The target is a GGDEF domain-containing protein from Dactylosporangium sucinum.

Target sequence: MLHRDGTLDAARLLLFDVDHFKTVNDAFGHQRGDVLLRQLAERIQELIRSDDLLCRYGGDEFVLLLPHTGPEEALRLAIRLADEVRAREFPGTPPLHLSISLGVASSPADGADAEALVAAADRRNYLAKRRGRGQAVGDTSRRPPRTGRRGCGSATASSPSRRSS

Starting minibinder sequence: MLPFFTREIDELQAEIAIEYLATLFHPENRPEYKKKLAKRLRPFVDDPEFQEMLEYLRSRSSLRDFIDEVVEELRR

Predicted complex (target, then binder):
């Protein structure tokens, strides 16, 4: 069913931050931390669509709006972002490796206003950190088993897993 | 490329974008969200960085109408 503007209702929100960013600032100074955040934003921008909107939400936190992306595709993108950030070092003296943890939320399933959407994404970002960081957590309503995404090493379902960490 | 602003302006940018996202699913709430945003944003209207941030958001075709409506609310 289309919205009254003729597009599918597929908007999603990702909330993420840089793992251990305070440690980076403490070790290399806030100027280097600011450079890293700009470099991170550039790398993320290379991986998203022109209609997607990346915003800085706080010090090292970002939100990414995906207005034309379904929930499974949004989670897949979030996982890809975590992998791509980890895959290449960030240039500098010295070069640094970073990871990000992401939470995925959807309107209206996770709420109808900004506070509810952010709260859901923030809760899932927190879960990503508790599960070992460097990963994404979302809600896949059709496939409840999360064996590949938990990282605990217990597999109880036959579903293939590409993201075990 | 995402421009970086002061932390406070960056946070306002994210708030605007998230409220816009919510209006896509519940367009009946759009007038309430615009008025809520206008009250939140009114202290910043004379800040040149805030104006630059609004122009960035307005440059996104999906947000242009929403931003124009919020700006109109700010003029009241």

All structures here are predictions, and every effect on binding is computed from them rather than measured.

The first step is A17F, in the binder's first helix. The variant's affinity is estimated to be close to that of the starting design. A17 only grazes target L53, C55 and L65, whereas the phenylalanine settles against them and reaches L13 and V63 too. However, binder L21 loses target L65, and binder L57 loses target L53. The ring may simply trade one set of nonpolar contacts for another, and the starting design remains the current lead.

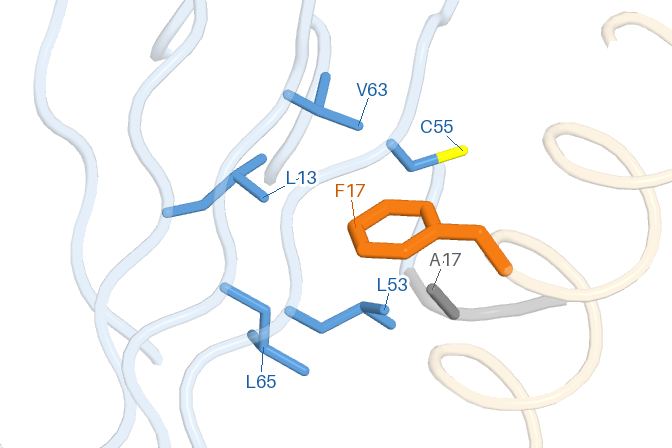
A17F beside target L13, L53, C55, V63 and L65, with the old side chain gray, the new one orange and target residues blue. Dashes in these pictures mark polar contacts in a single prediction; the discussion ignores those that don't recur across predictions.

L24R, further along that helix, yields a binder predicted to grip the target more firmly. The leucine has no lasting contact, but the arginine hydrogen-bonds to the backbone of target P67. Binder L21 and S61 also gain backbone hydrogen bonds to target S107 and D51, respectively, although binder D10 loses its salt bridge to target R56. A long hydrogen-bond donor seems to suit the exposed backbone of this target loop. L24R is carried forward.

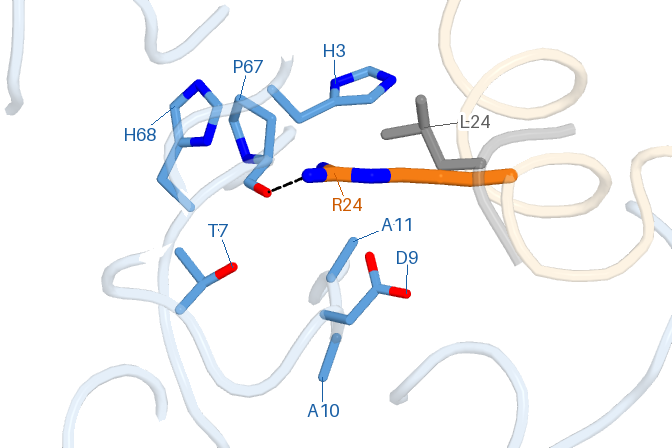
L24R with nearby target residues, including D9, A10, P67 and H68.

With F5L, in the binder's opening loop, binding is expected to be about as tight as in the current lead. Neither side chain holds a contact with the target, which probably explains the indifference. F5 stays.

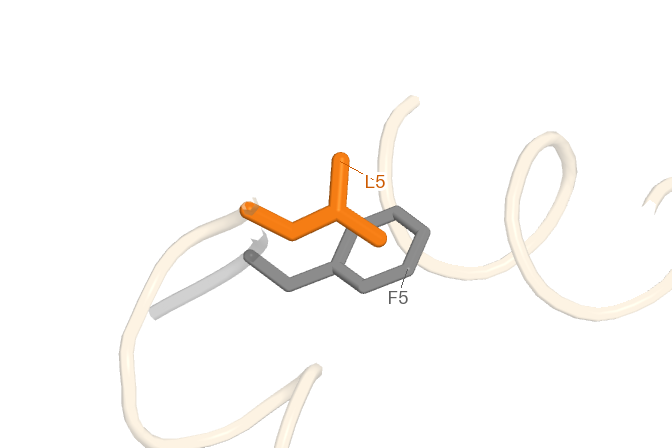
F5L, with no target residue near enough to draw.

The next step combines E19Y, Y33K and L57G. The predicted consequence is greatly weakened binding. Position 19 loses a faint contact with target A114, position 33 its faint contacts with A112 and D113, and position 57 its packing against L53. Glycine removes a nonpolar side chain and can destabilize a helix, here the binder's third, so L57G is a plausible culprit, but it is not tested alone. All three edits are dropped.

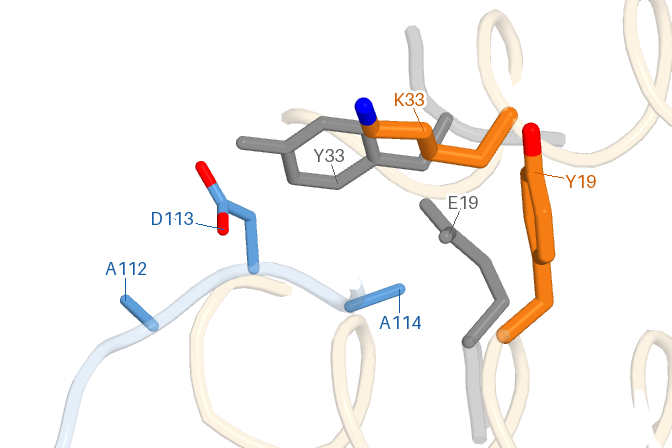
Y33K and E19Y near target A112, D113 and A114.

Modeled next are D10W, A17V and R24H, all in the first helix, and together they appear to impair binding severely. W10 adds target F62 to the existing contact with R56, and V17 rests against target L53, C55 and L65. H24, however, loses the hydrogen bond to target P67, the binder shifts, and its F4 parts from target F62. Histidine may be too short, or tryptophan may crowd F4; the combination leaves the cause open. The current lead stands.

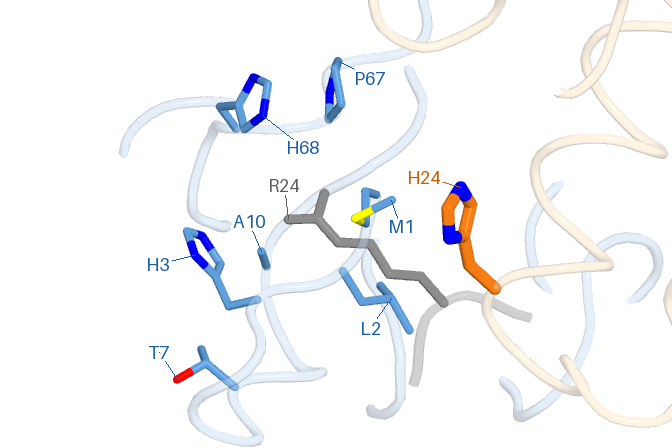
R24H with nearby target residues, including T7, A10, P67 and H68.

Under A22V, also in the first helix, predicted affinity hardly moves. Valine lies against target D113 and A114 just as alanine does. Binder L21 gains target P67 but gives up L13, L117 and its hydrogen bond to S107. The slightly larger side chain seems tolerated without adding anything, and A22 stays.

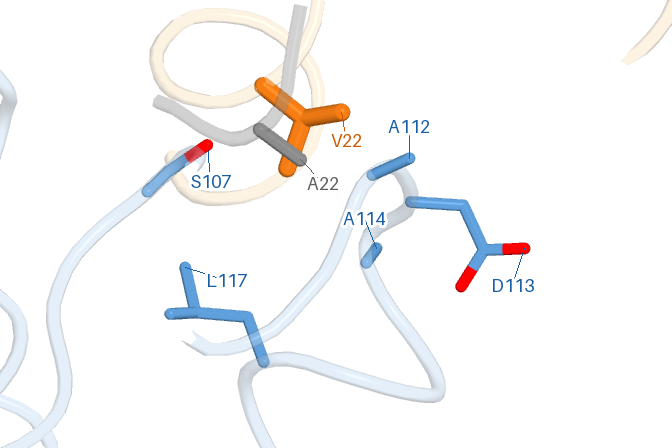
A22V beside target S107, A112, D113, A114 and L117.

At the same position, the A22H variant's affinity is estimated to be lower than that of the current lead. Histidine loses target D113 and only skims A114. Binder F25 gains contacts in that region, but binder I18 lets go of target A114 and V118. Taken with valine, this suggests room for a small side chain but not a bulky, polar ring. The edit is discarded.

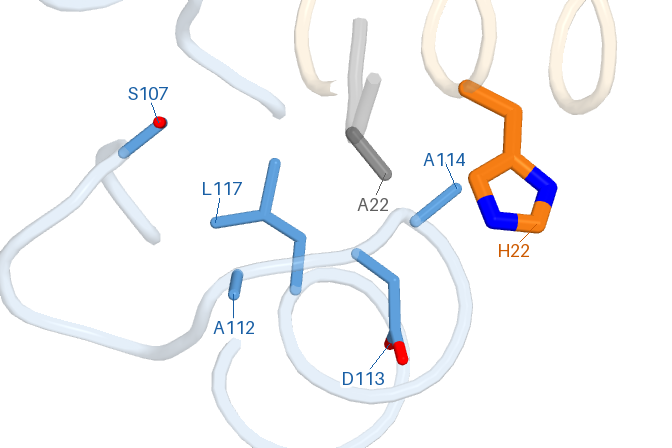
A22H beside target S107, A112, D113, A114 and L117.

Together, Q13M, F25D and R60F yield a binder expected to hold the target more firmly. In the first helix, M13 keeps the contact with target C55, and in a loop, F60 keeps those with target D51 and L53. Nonpolar side chains may suit C55 and L53 better. At loop position 25, aspartate only brushes target D9, S107 and P108, where phenylalanine makes broad contact. The contacts do not explain the gain, and no single edit can be credited. All three enter the current lead.

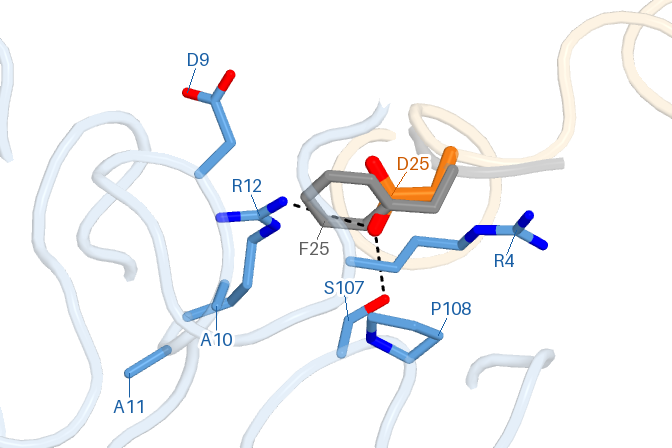
F25D with nearby target residues, including D9, A10, A11, S107 and P108.

With E11R, in the first helix, the binder is expected to bind more tightly. Glutamate makes only glancing contact with target R56, Y57 and G58. Arginine lies against Y57 and hydrogen-bonds to both its backbone and its side chain, while binder R24 gains a hydrogen bond to the backbone of target D9. The likely advantage is that arginine offers both a long stem for packing and donors that glutamate lacks. E11R is kept.

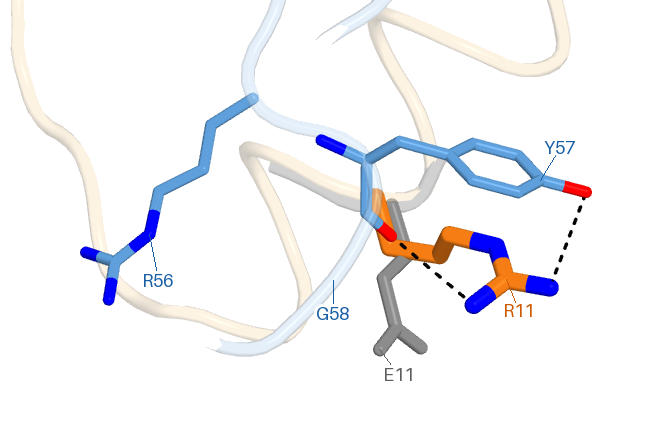
E11R beside target R56, Y57 and G58.

The computed consequence of P3R, in the opening loop, is preserved binding. Neither proline nor arginine engages the target. Other contacts reshuffle: binder L2 moves from target L54 to A41, and binder R11 loses its hydrogen bond to the side chain of target Y57. Arginine without a partner seems to offer nothing, so P3 remains.

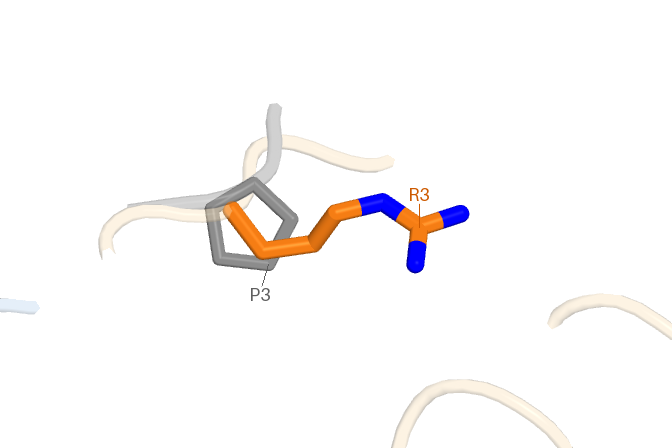
P3R, with no target residue within drawing range.

The following model carries A17D, E19M and L21F, all in the first helix, and binding appears greatly impaired. D17 exchanges target L65 for C55, while M19 remains only marginally in touch with A114. F21 keeps target A11 and L65 and adds R12, but loses L13 and the backbone hydrogen bond to S107. Placing a charge against a nonpolar patch is probably costly, and the ring may fit less well than leucine, though these effects cannot be separated. None is retained.

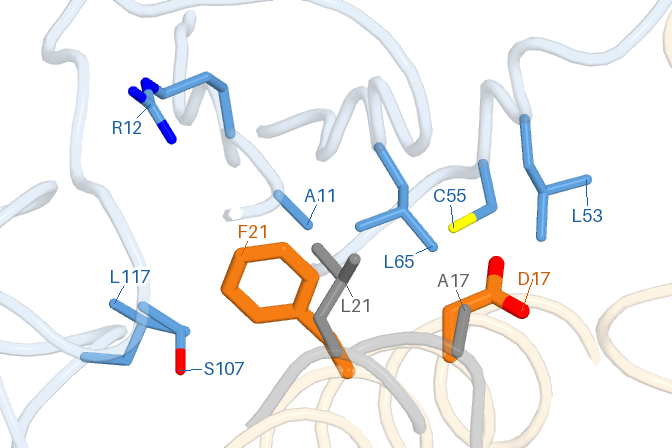
L21F and A17D among target residues including A11, R12, C55, L65 and S107.

Under M1R, A14L and E28N, modeled affinity moves downward. At the binder's tip, R1 turns a packing contact with target E42 into a salt bridge. In the first helix, L14 adds target C55 and V63 to Y57, while position 28, in the second helix, stays out of contact. Yet the binder shifts, its R11 loses a hydrogen bond to target Y57, and its A17 leaves target L65. The larger leucine might push the helix out of place, though it is not tested alone. The current lead is unchanged.

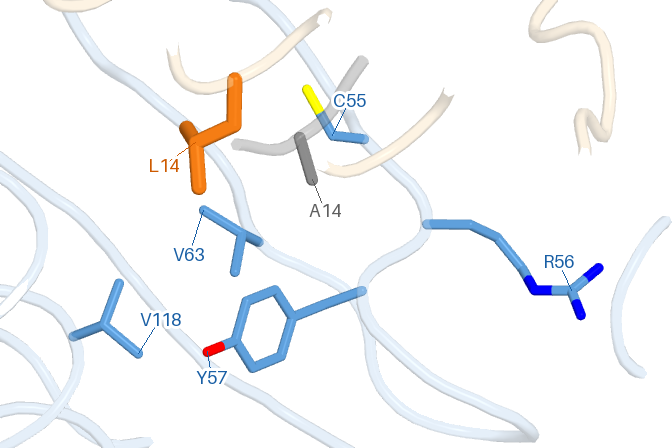
A14L beside target C55, R56, Y57, V63 and V118.

The F60H variant's affinity is estimated to be about level with that of the current lead. Histidine sits against target D51 and L53 as phenylalanine does, and binder Y20 replaces A17 against target L65. Either ring apparently serves, so this loop position need not be strongly hydrophobic. F60 stays.

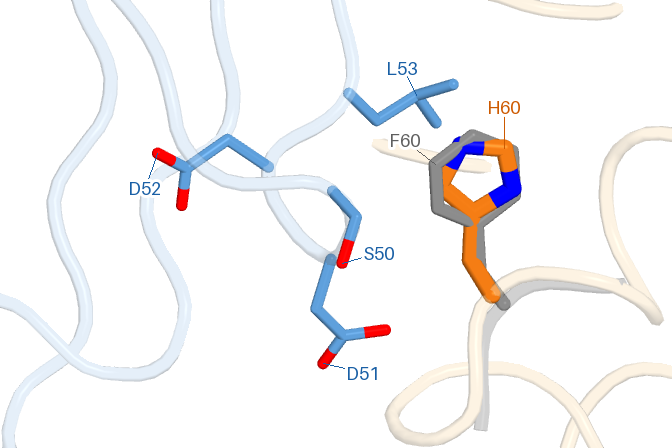
F60H beside target S50, D51, D52 and L53.

L2A yields a binder predicted to grip the target about as firmly. Leucine in the opening loop rests on target L54, whereas alanine scarcely reaches L54 and Q45. Binder A14 gains target C55, and binder S62 loses a hydrogen bond to target D51. The leucine's contact seems dispensable, but removing it brings no gain, and L2 is retained.

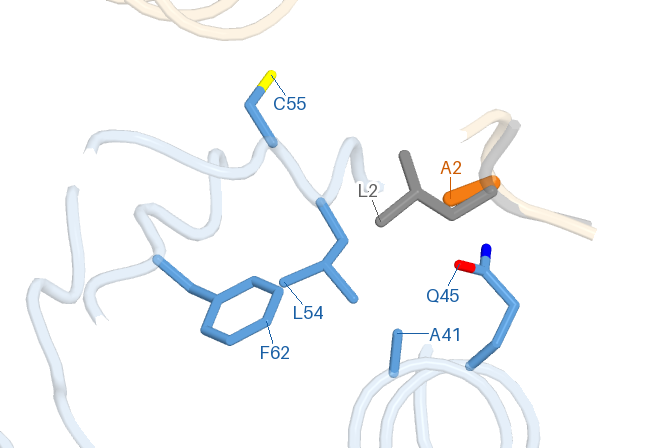
L2A beside target A41, Q45, L54, C55 and F62.

With F4Y, I18F and R24Q, the binder is expected to bind far less tightly. F4, in the opening loop, nestles among target L37, R38, A41, R56 and F62, but tyrosine keeps only R38, perhaps because its hydroxyl suits that pocket poorly. F18 retains the isoleucine's contacts and adds target L13. The shorter, neutral Q24 loses the arginine's hydrogen bonds to the backbones of target D9 and P67 and its salt bridge to D9. Any of the edits could contribute, and all are dropped.

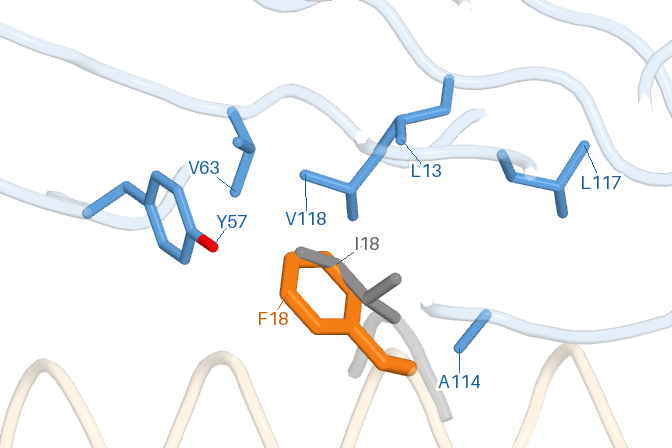
I18F among target L13, Y57, V63, A114, L117 and V118.

For E28F, in the second helix, the predicted consequence is essentially unchanged binding. Neither residue makes a lasting contact, although binder R24 loses its hydrogen bond to the backbone of target D9. The ring apparently finds no surface to cover, and E28 stays.

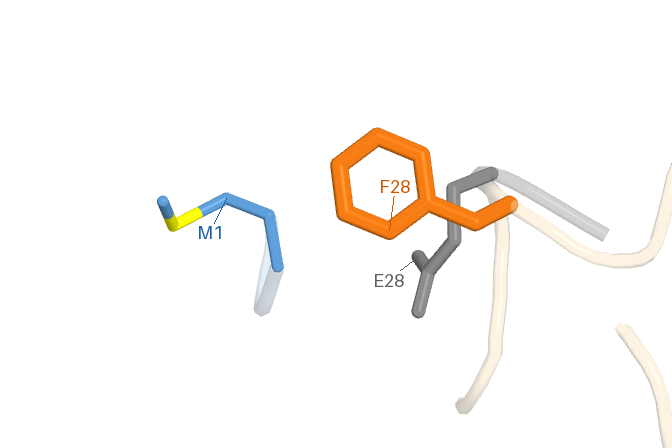
E28F near target M1.

The best design overall carries E11R, Q13M, L24R, F25D and R60F. It is predicted to bind far better than the starting design, with a confidently modeled interface.

Final sequence: MLPFFTREIDRLMAEIAIEYLATRDHPENRPEYKKKLAKRLRPFVDDPEFQEMLEYLRSFSSLRDFIDEVVEELRR

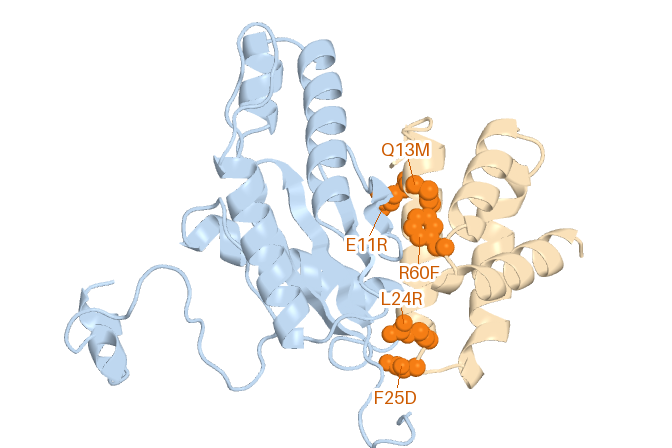
The final complex, with the target pale blue, the binder pale orange and side chains that differ from the start shown as orange spheres.

The predictions favor a binder that covers this target's nonpolar surface with its first helix and adds hydrogen bonds along the edges. Binder M13, A14, A17, I18 and L21 cover target L13, C55, Y57, V63, L65 and V118. Binder F4 fills the pocket around target L37 and F62, while binder Y56, L57, F60 and L63 gather around target L53. Nonpolar or aromatic side chains appear to suit these positions, with histidine also accepted at 60. The clearest individual gains come from arginine at binder position 11, facing target Y57, and at 24, facing target D9 and P67.

The predictions also favor keeping binder position 22 small, and offer little reward for the edits tried at 2, 3, 5 and 28. Added bulk at 17 brings more local contact without better predicted binding. Histidine at 22 is best avoided. So, more tentatively, are shorter side chains at 24, aspartate at 17, glycine at 57, tyrosine at 4 and larger residues at 14 or 21, each of which appears only in combinations predicted to bind less well.